Edits to a minibinder against a SpoVT-AbrB domain protein

The target was a SpoVT-AbrB domain-containing protein from Saccharopolyspora.

Target sequence: MNSSSEYRSYGWWVEHDPNSDRTTLIVGGRIGALRMPAEFAARVHQVLAIHLQAGPVLVDGADWVLLTQPGGRVELPEDLDEVVGVPPGARLALPPLDDPSWISPPRADRPAPSRQVVISAARRARAHAELAMTA

Starting binder: HILTRRELLERSVLAFLYAQDLVFDGKLDPKEILRLVKEYEKESKRLFKQYAKHNDDPEVKRLQKYNKKEFKKLKKMVRQEIKNQ

Co-folded model of the target and the binder:
């Protein structure tokens, strides 16, 4: 029932501090991440879900962090100001798997989407918002 | 090569989203946009057909129907833009 063991079973690099019972994800080599404001991220997540590409999504303050497959050096388009790449080596606090900050919890049978798929979904989500505002 | 579920889903979603980008960016001539959208649609159809030869997957069948409708909507939008010019 240990969440850090479960996170390791997904192939993620995690560090667990037994004194504080904190689990930290090391982003980069085993899993990537893109950070976005929550309202925008919700629209991106919807696009991904429609296409059977939804992956793990974690709340972090005003942002959601969408986990992605590692690697795949895809530059963020300059017109996607909302999206920030989480740099390799960055540390991200992981809550327990049953914590409500998991908008979409990780699942062993559901791989995270590629970085390119998430970026393309983000472009779609922004284009849809722009059309709705001008209609 | 036998197409995995993951390969199908990733390639088909990218074909559709790239087609959408062309339509919504509006930077190319609408006739060229229509040509490219049709090429993406052909690739999407090929991928779903290839996958269906070896797999019976209800979620993928539902997605195939959704993609078909969405490409039809994209083509309609571009054809209207051609008429407006």
């Amino acid at each position: 029932m240990n969440s850090s063991s479960e996170y390791r079973s997904y192939g993620w690099w995690v560090e667990h501090d037994p004194n504080s019972d904190r689990t930290t994800l090391i982003v980069g080599g085993r899993i990537g991440a893109l950070r976005m404001p929550a309202e925008f991220a919700a629209r991106v997540h919807q696009v991904l879900a429609i296409h059977l590409q939804a992956g793990p999504v974690l709340v972090d303050g005003a942002d959601w962090v969408l986990l992605t497959q590692p690697g795949g050096r895809v530059e963020l388009p300059e017109d996607l100001d909302e999206v920030v790449g989480v740099p390799p080596g960055a540390r991200l606090a992981l809550p327990p798997l049953d914590d409500p900050s998991w908008i979409s919890p990780p699942r062993a049978d559901r791989p995270a989407p590629s970085r390119q798929v998430v970026i393309s979904a983000a472009r779609r989500a922004r284009a849809h918002a722009e059309l709705a505002m001008t209609a | 090569h036998i197409l995995t579920r993951r390969e199908l889903l990733e390639r088909s979603v990218l074909a559709f989203l790239y087609a959408q980008d062309l339509v919504f960016d509006g930077k190319l001539d609408p006739k060229e946009i229509l040509r490219l959208v049709k090429e993406y649609e052909k690739e999407s159809k090929r991928l779903f057909k290839q996958y269906a030869k070896h797999n019976d997957d209800p979620e993928v069948k539902r997605l195939q129907k959704y993609n078909k409708k969405e490409f039809k909507k994209l083509k309609k939008m571009v054809r209207q833009e051609i008429k407006n010019q």

All structures and binding outcomes here are predictions from modeled complexes, not measurements.

The first design carried Val13His, and its predicted affinity was far lower than that of the starting binder, which remained the baseline. Val13, on the binder's first helix, had packed against target His51, Gln53 and Val117. With histidine there, the binder could not be placed reliably, suggesting too little room for a bulky, polar ring.

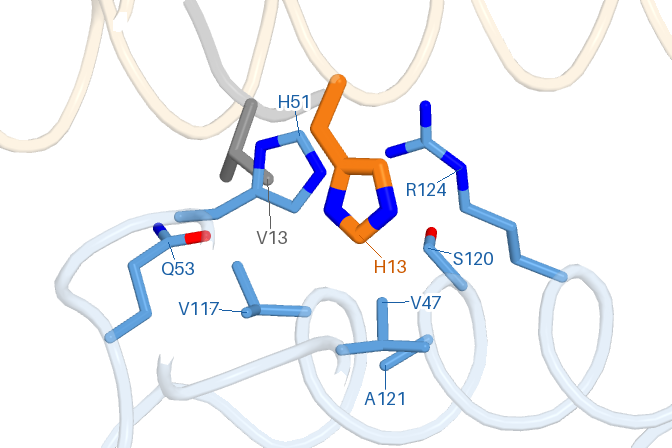
Val13His near target His51, Gln53 and Val117, with the old side chain gray, the new one orange and target residues blue. These views use one predicted model apiece and draw its polar contacts as dashes; the text counts only contacts that most of the models share.

Glu10Ser, a turn earlier on that helix, sharply reduced predicted binding. The glutamate had hydrogen-bonded to target Ser114 and rested against Val117. The serine variant had no dependable pose, perhaps because its short, neutral side chain could not reach those partners.

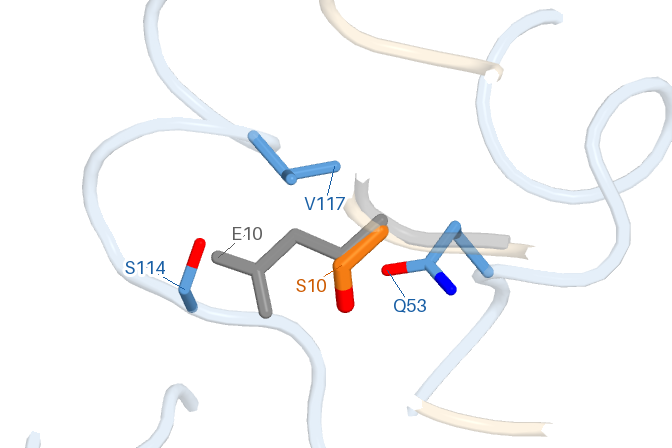
Glu10Ser beside target Gln53, Ser114 and Val117.

With Val13Ala/Asp25Gln, predicted affinity increased, and this design became the baseline. Of valine's target partners, Ala13 kept only His51, while binder Gln25 grazed target Arg123 where aspartate had made no steady contact. Binder Tyr18 also gained packing against target Gln116, and binder Phe24 lost target Leu131. A smaller residue at 13 may have let the helix settle differently, but neither edit can be credited alone.

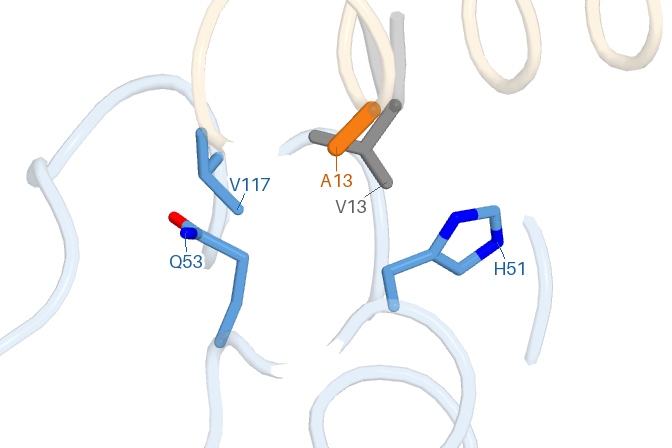
Val13Ala with target His51, Gln53 and Val117.

Tyr66Glu, on the binder's third helix, was computed to be strongly unfavorable. The tyrosine had lain against target Ile50, whereas glutamate found no lasting partner. A carboxylate was probably a poor substitute for an aromatic ring over that hydrophobic side chain.

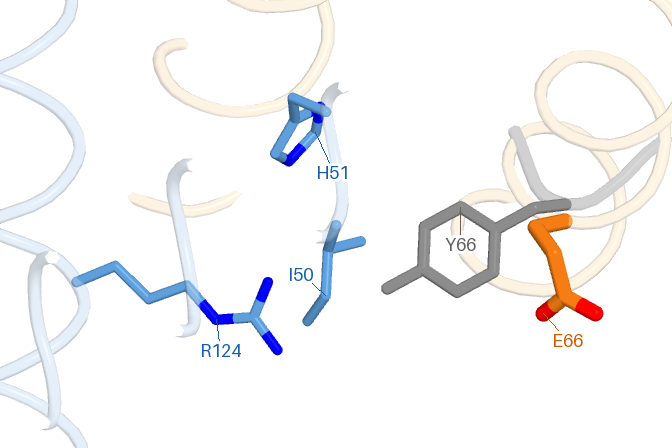
Tyr66Glu near target Ile50, His51 and Arg124.

Predicted affinity decreased steeply with Leu14Glu. This first-helix leucine had packed against target Gln116 and Val117, and no convincing complex emerged without it. The edit likely traded nonpolar packing for the cost of partly burying a charge.

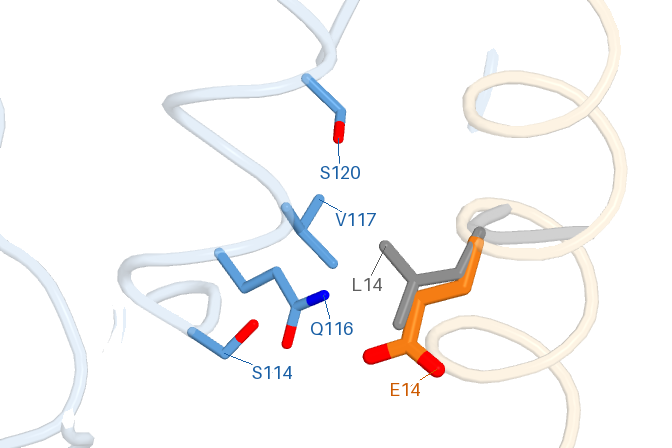
Leu14Glu among target Ser114, Gln116, Val117 and Ser120.

Glu10Tyr gave much lower predicted affinity than the baseline, where Glu10 still hydrogen-bonded to target Ser114. The variant's placement was uncertain. Tyrosine can form hydrogen bonds too, but its large, neutral ring presumably could not reproduce the carboxylate's geometry at this target loop.

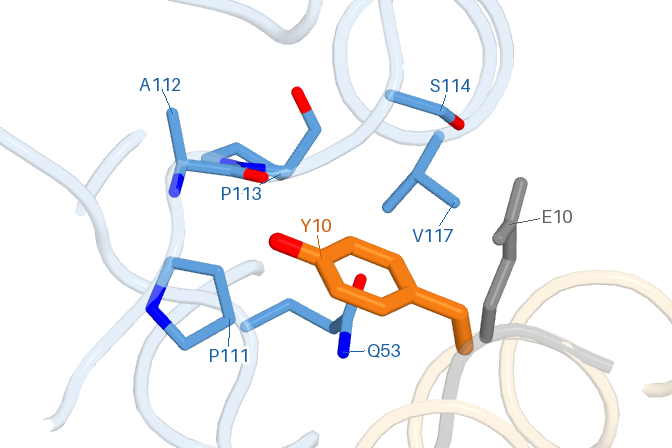
Glu10Tyr laid onto the earlier design's pose, near target Gln53, Pro111, Ser114 and Val117.

Glu10Arg greatly reduced predicted binding and left no trustworthy pose. Arginine has ample reach, but it reverses the charge and donates hydrogen bonds where glutamate accepts them, which may have made it a poor partner for target Ser114.

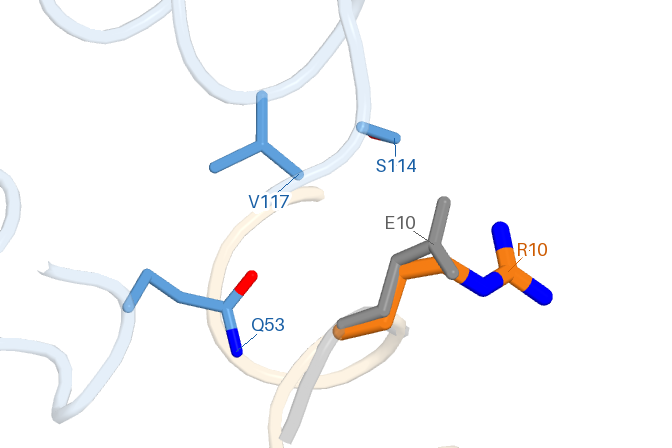
Glu10Arg with target Gln53, Ser114 and Val117.

For Glu10Asp, predicted affinity was far lower. The charge was preserved, but the side chain, shorter by one methylene, hydrogen-bonded to target Gln53 instead of Ser114. Negative charge alone therefore seemed insufficient without glutamate's length.

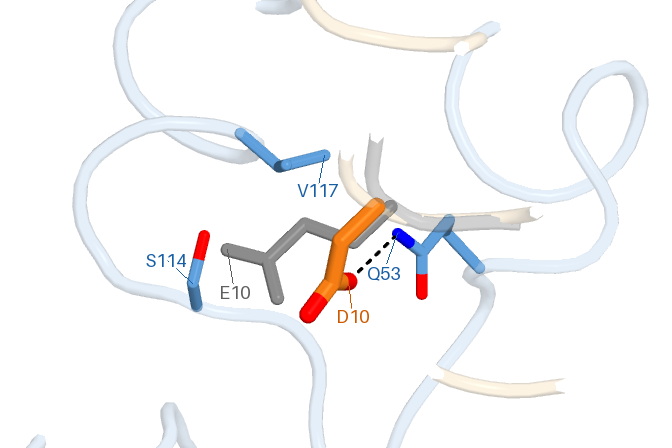
Glu10Asp alongside target Gln53, Ser114 and Val117.

Leu14Val was computed to be highly unfavorable, and the model gave no reliable binding arrangement. Although still hydrophobic, valine may have been too short to reproduce leucine's packing on target Gln116 and Val117. Its branching next to the backbone also suits a helix less well.

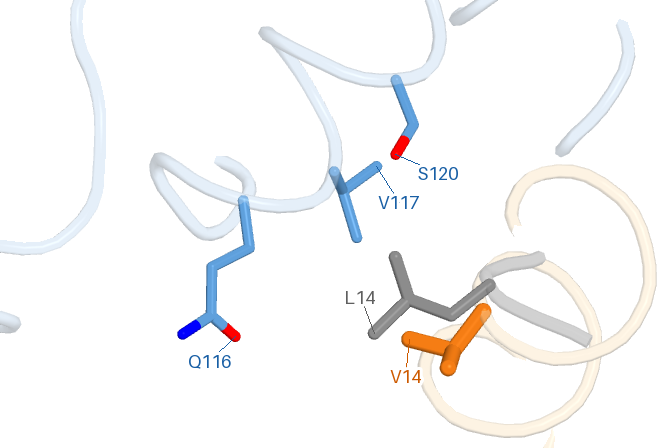
Leu14Val near target Gln116, Val117 and Ser120.

The Ala13Tyr/Leu14Ser design showed a large decrease in predicted affinity. In the baseline, Ala13 touched target His51 and Leu14 covered target Gln116 and Val117; the variant could not be positioned with confidence. Crowding at 13, lost hydrophobic surface at 14, or both could have been responsible.

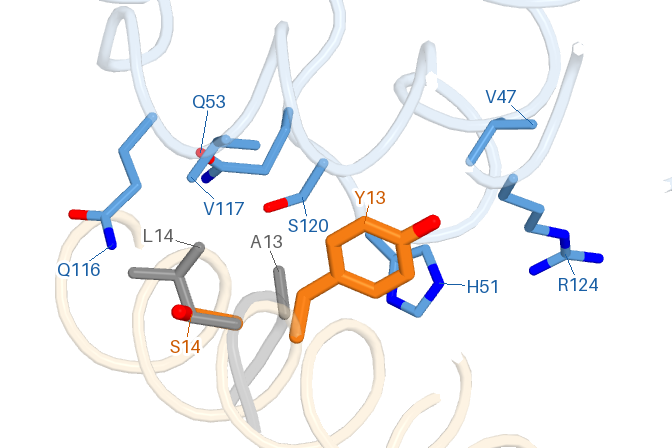
Ala13Tyr/Leu14Ser laid onto the earlier design's pose, near target His51, Gln53, Gln116 and Val117.

Glu81Met improved predicted binding and joined Val13Ala/Asp25Gln in the baseline. Neither side chain at this position, near the end of the third helix, made steady contact with the target. Elsewhere, binder Tyr18 lost its packing against target Gln116. The contacts did not explain the improvement.

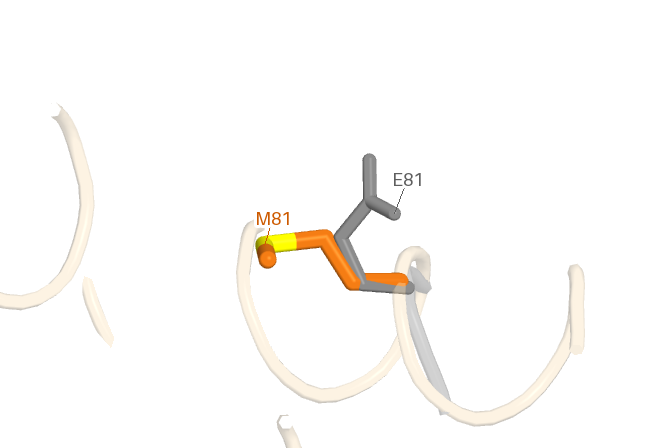
Glu81Met, with no target residue close enough to be drawn.

Predicted affinity was lower with Tyr18Ser/Phe24Gln, both on the first helix. Tyr18 had only brushed target Gln116 and Ser120, and serine made no steady contact. Gln24 kept phenylalanine's packing on target Ala127 and added a hydrogen bond to target Glu130. Target Arg124 also gained packing from binder Phe16 and a salt bridge from binder Glu70. These added contacts did not account for the decline, and the effects of the two edits could not be separated.

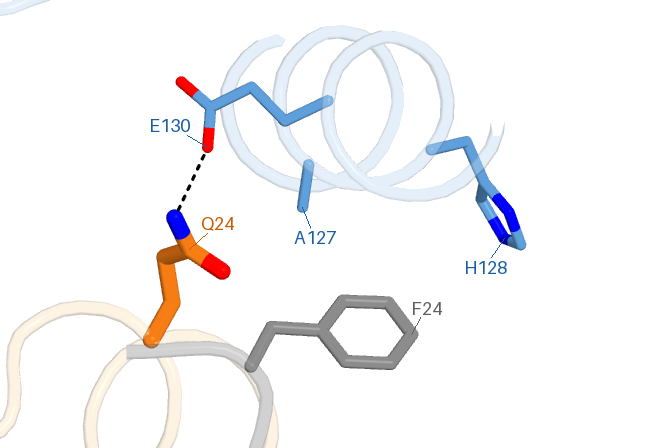
Phe24Gln beside target Ala127, His128 and Glu130.

Leu9Ala reduced predicted binding. Alanine, early in the first helix, still touched target Leu52, and binder Phe16 and Glu70 again picked up their contacts with target Arg124. A methyl group probably covered Leu52 less fully than leucine had.

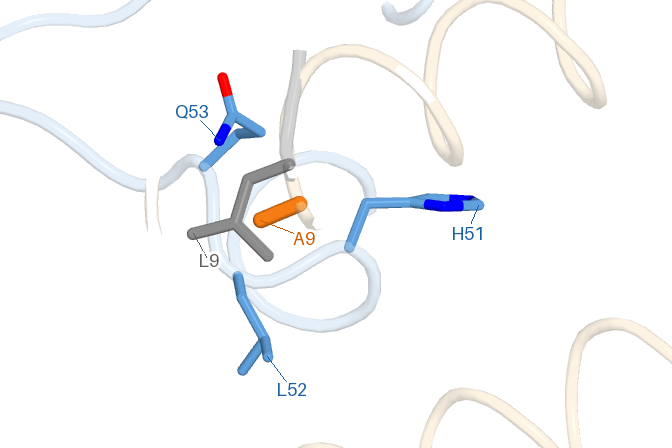
Leu9Ala with target His51, Leu52 and Gln53.

Asp21Glu, farther along the same helix, was computed to be very unfavorable. Both acids packed against target Arg123 and formed a salt bridge with it, so the contacts offered no explanation. The longer side chain may have held that bridge only at a conformational cost.

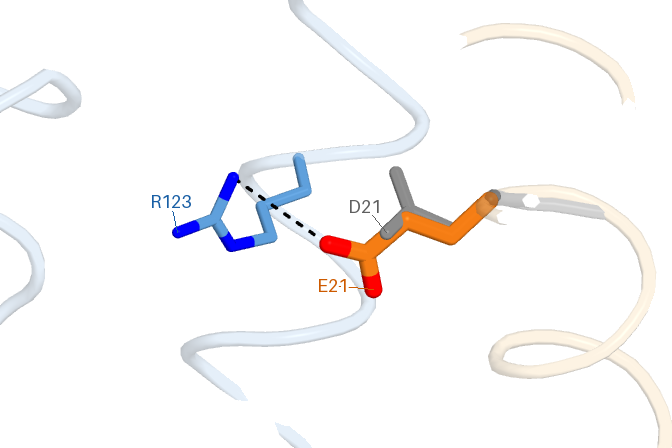
Asp21Glu next to target Arg123.

With Glu10Lys/Gln25Asn, predicted affinity decreased greatly. Lys10 lost the hydrogen bond to target Ser114 and merely skimmed that residue and target Gln53 and Val117. Asn25, like the glutamine before it, hardly met target Arg123. The other results at position 10 made lysine the likelier cause, although this pair did not isolate it.

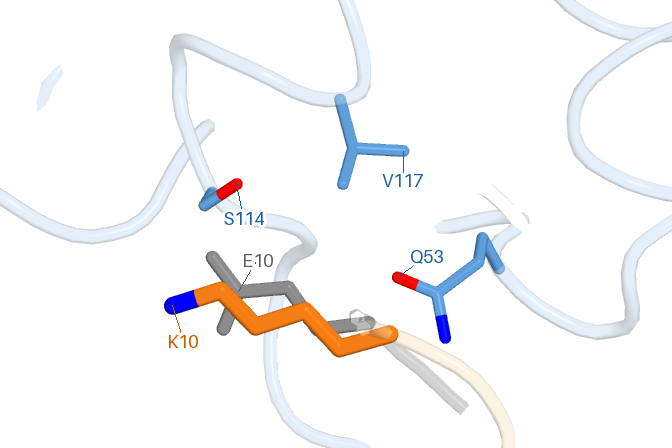
Glu10Lys near target Gln53, Ser114 and Val117.

Ala13Tyr on its own gave far lower predicted affinity. Alanine had fitted against target His51, whereas tyrosine yielded no credible pose even with binder Leu14 intact. Together with the histidine result, this pointed to a tight space at position 13.

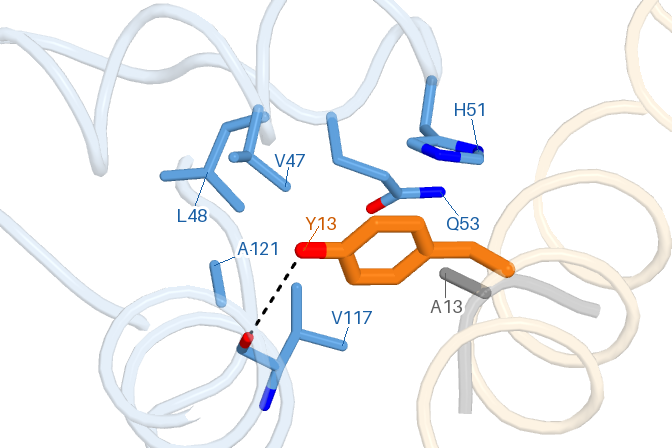
Ala13Tyr among target Val47, His51, Gln53, Val117 and Ala121.

Leu9Val strongly reduced predicted binding, although valine retained the contact with target Leu52 and also packed against target Gln53. Because the smaller alanine had cost less, lost bulk could not be the whole reason. Valine's beta-branched shape may have fitted poorly in the helix or against the target loop.

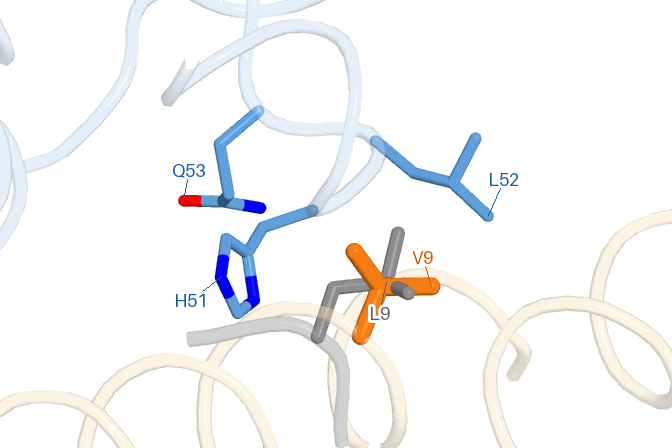
Leu9Val beside target His51, Leu52 and Gln53.

Arg5Val/Leu14Tyr had much lower predicted affinity, and its bound arrangement was unresolved. Binder Arg5 had made only glancing contact with target Leu52, while binder Leu14 had sat against target Gln116 and Val117. An oversized ring at 14 was a plausible cause, but a contribution from Val5 could not be excluded.

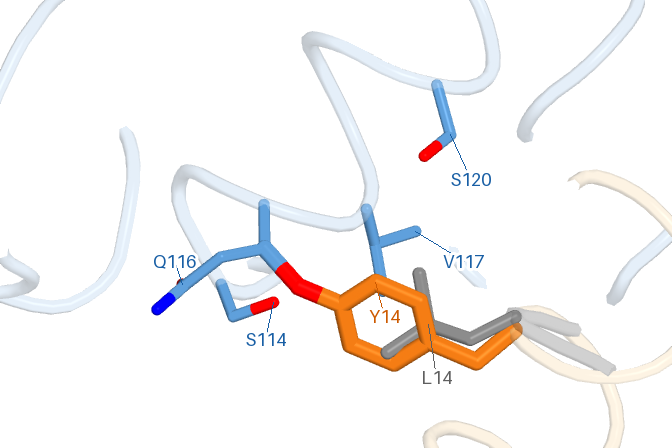
Leu14Tyr with target Ser114, Gln116, Val117 and Ser120.

Gln20Asp greatly increased predicted affinity and was carried into the baseline. The first-helix glutamine had packed against target Arg124 and hydrogen-bonded to it. Aspartate kept the packing, formed a salt bridge with that arginine and added a hydrogen bond to target His128. Binder Phe16, Leu17 and Tyr18 also gained packing on target Arg124, Ala121 and Gln116, respectively. A short acid appeared to complement this basic stretch of target helix and may have seated the neighboring binder residues more closely.

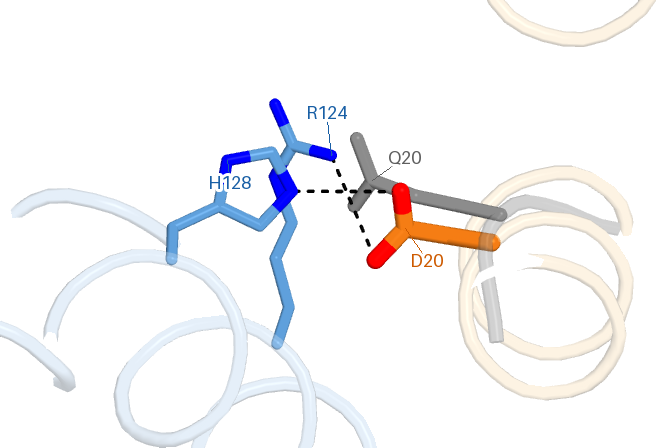
Gln20Asp alongside target Arg124 and His128.

The best design overall was Val13Ala/Gln20Asp/Asp25Gln/Glu81Met, with a confidently modeled interface and far higher predicted affinity than the starting binder.

Final binder: HILTRRELLERSALAFLYADDLVFQGKLDPKEILRLVKEYEKESKRLFKQYAKHNDDPEVKRLQKYNKKEFKKLKKMVRQMIKNQ

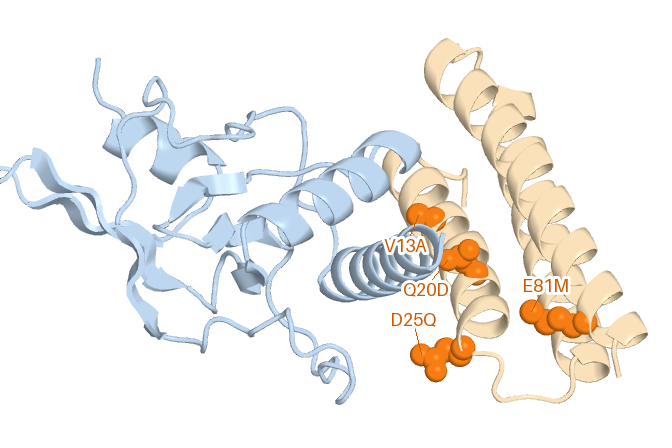
The final complex, with the target pale blue, the binder pale orange and side chains that differ from the start as orange spheres.

The predictions favored a binder whose first helix carried most of the interface, using acids of particular lengths. Binder Glu10 reached target Ser114, Asp20 engaged target Arg124 and His128, and Asp21 paired with target Arg123. Around them, the favored binder surface was nonpolar: Leu9 on target Leu52, a small residue such as Ala13 against target His51, and Leu14 on target Gln116 and Val117. From the third helix, binder Tyr66 covered target Ile50.

Other binder contacts were never edited, so their preferences remained untested. Arg6 hydrogen-bonded to target Gln69, Phe16 and Leu17 packed around target Arg124, Glu70 formed a salt bridge with that arginine, and Glu59 and Leu63 rested on target Leu52. Gln25 and Met81 were retained without a clear interface role.

In the binder, the predictions argued against rings at 13, a charge in place of Tyr66, replacing Tyr18 and Phe24 together with small or flexible polar residues, and every tested departure from Leu9, Glu10 or Leu14. Even exchanging glutamate and aspartate at 10 or 21, or replacing leucine with valine at 9 or 14, was computed to be very costly, so length and shape appeared to matter alongside charge and hydrophobicity.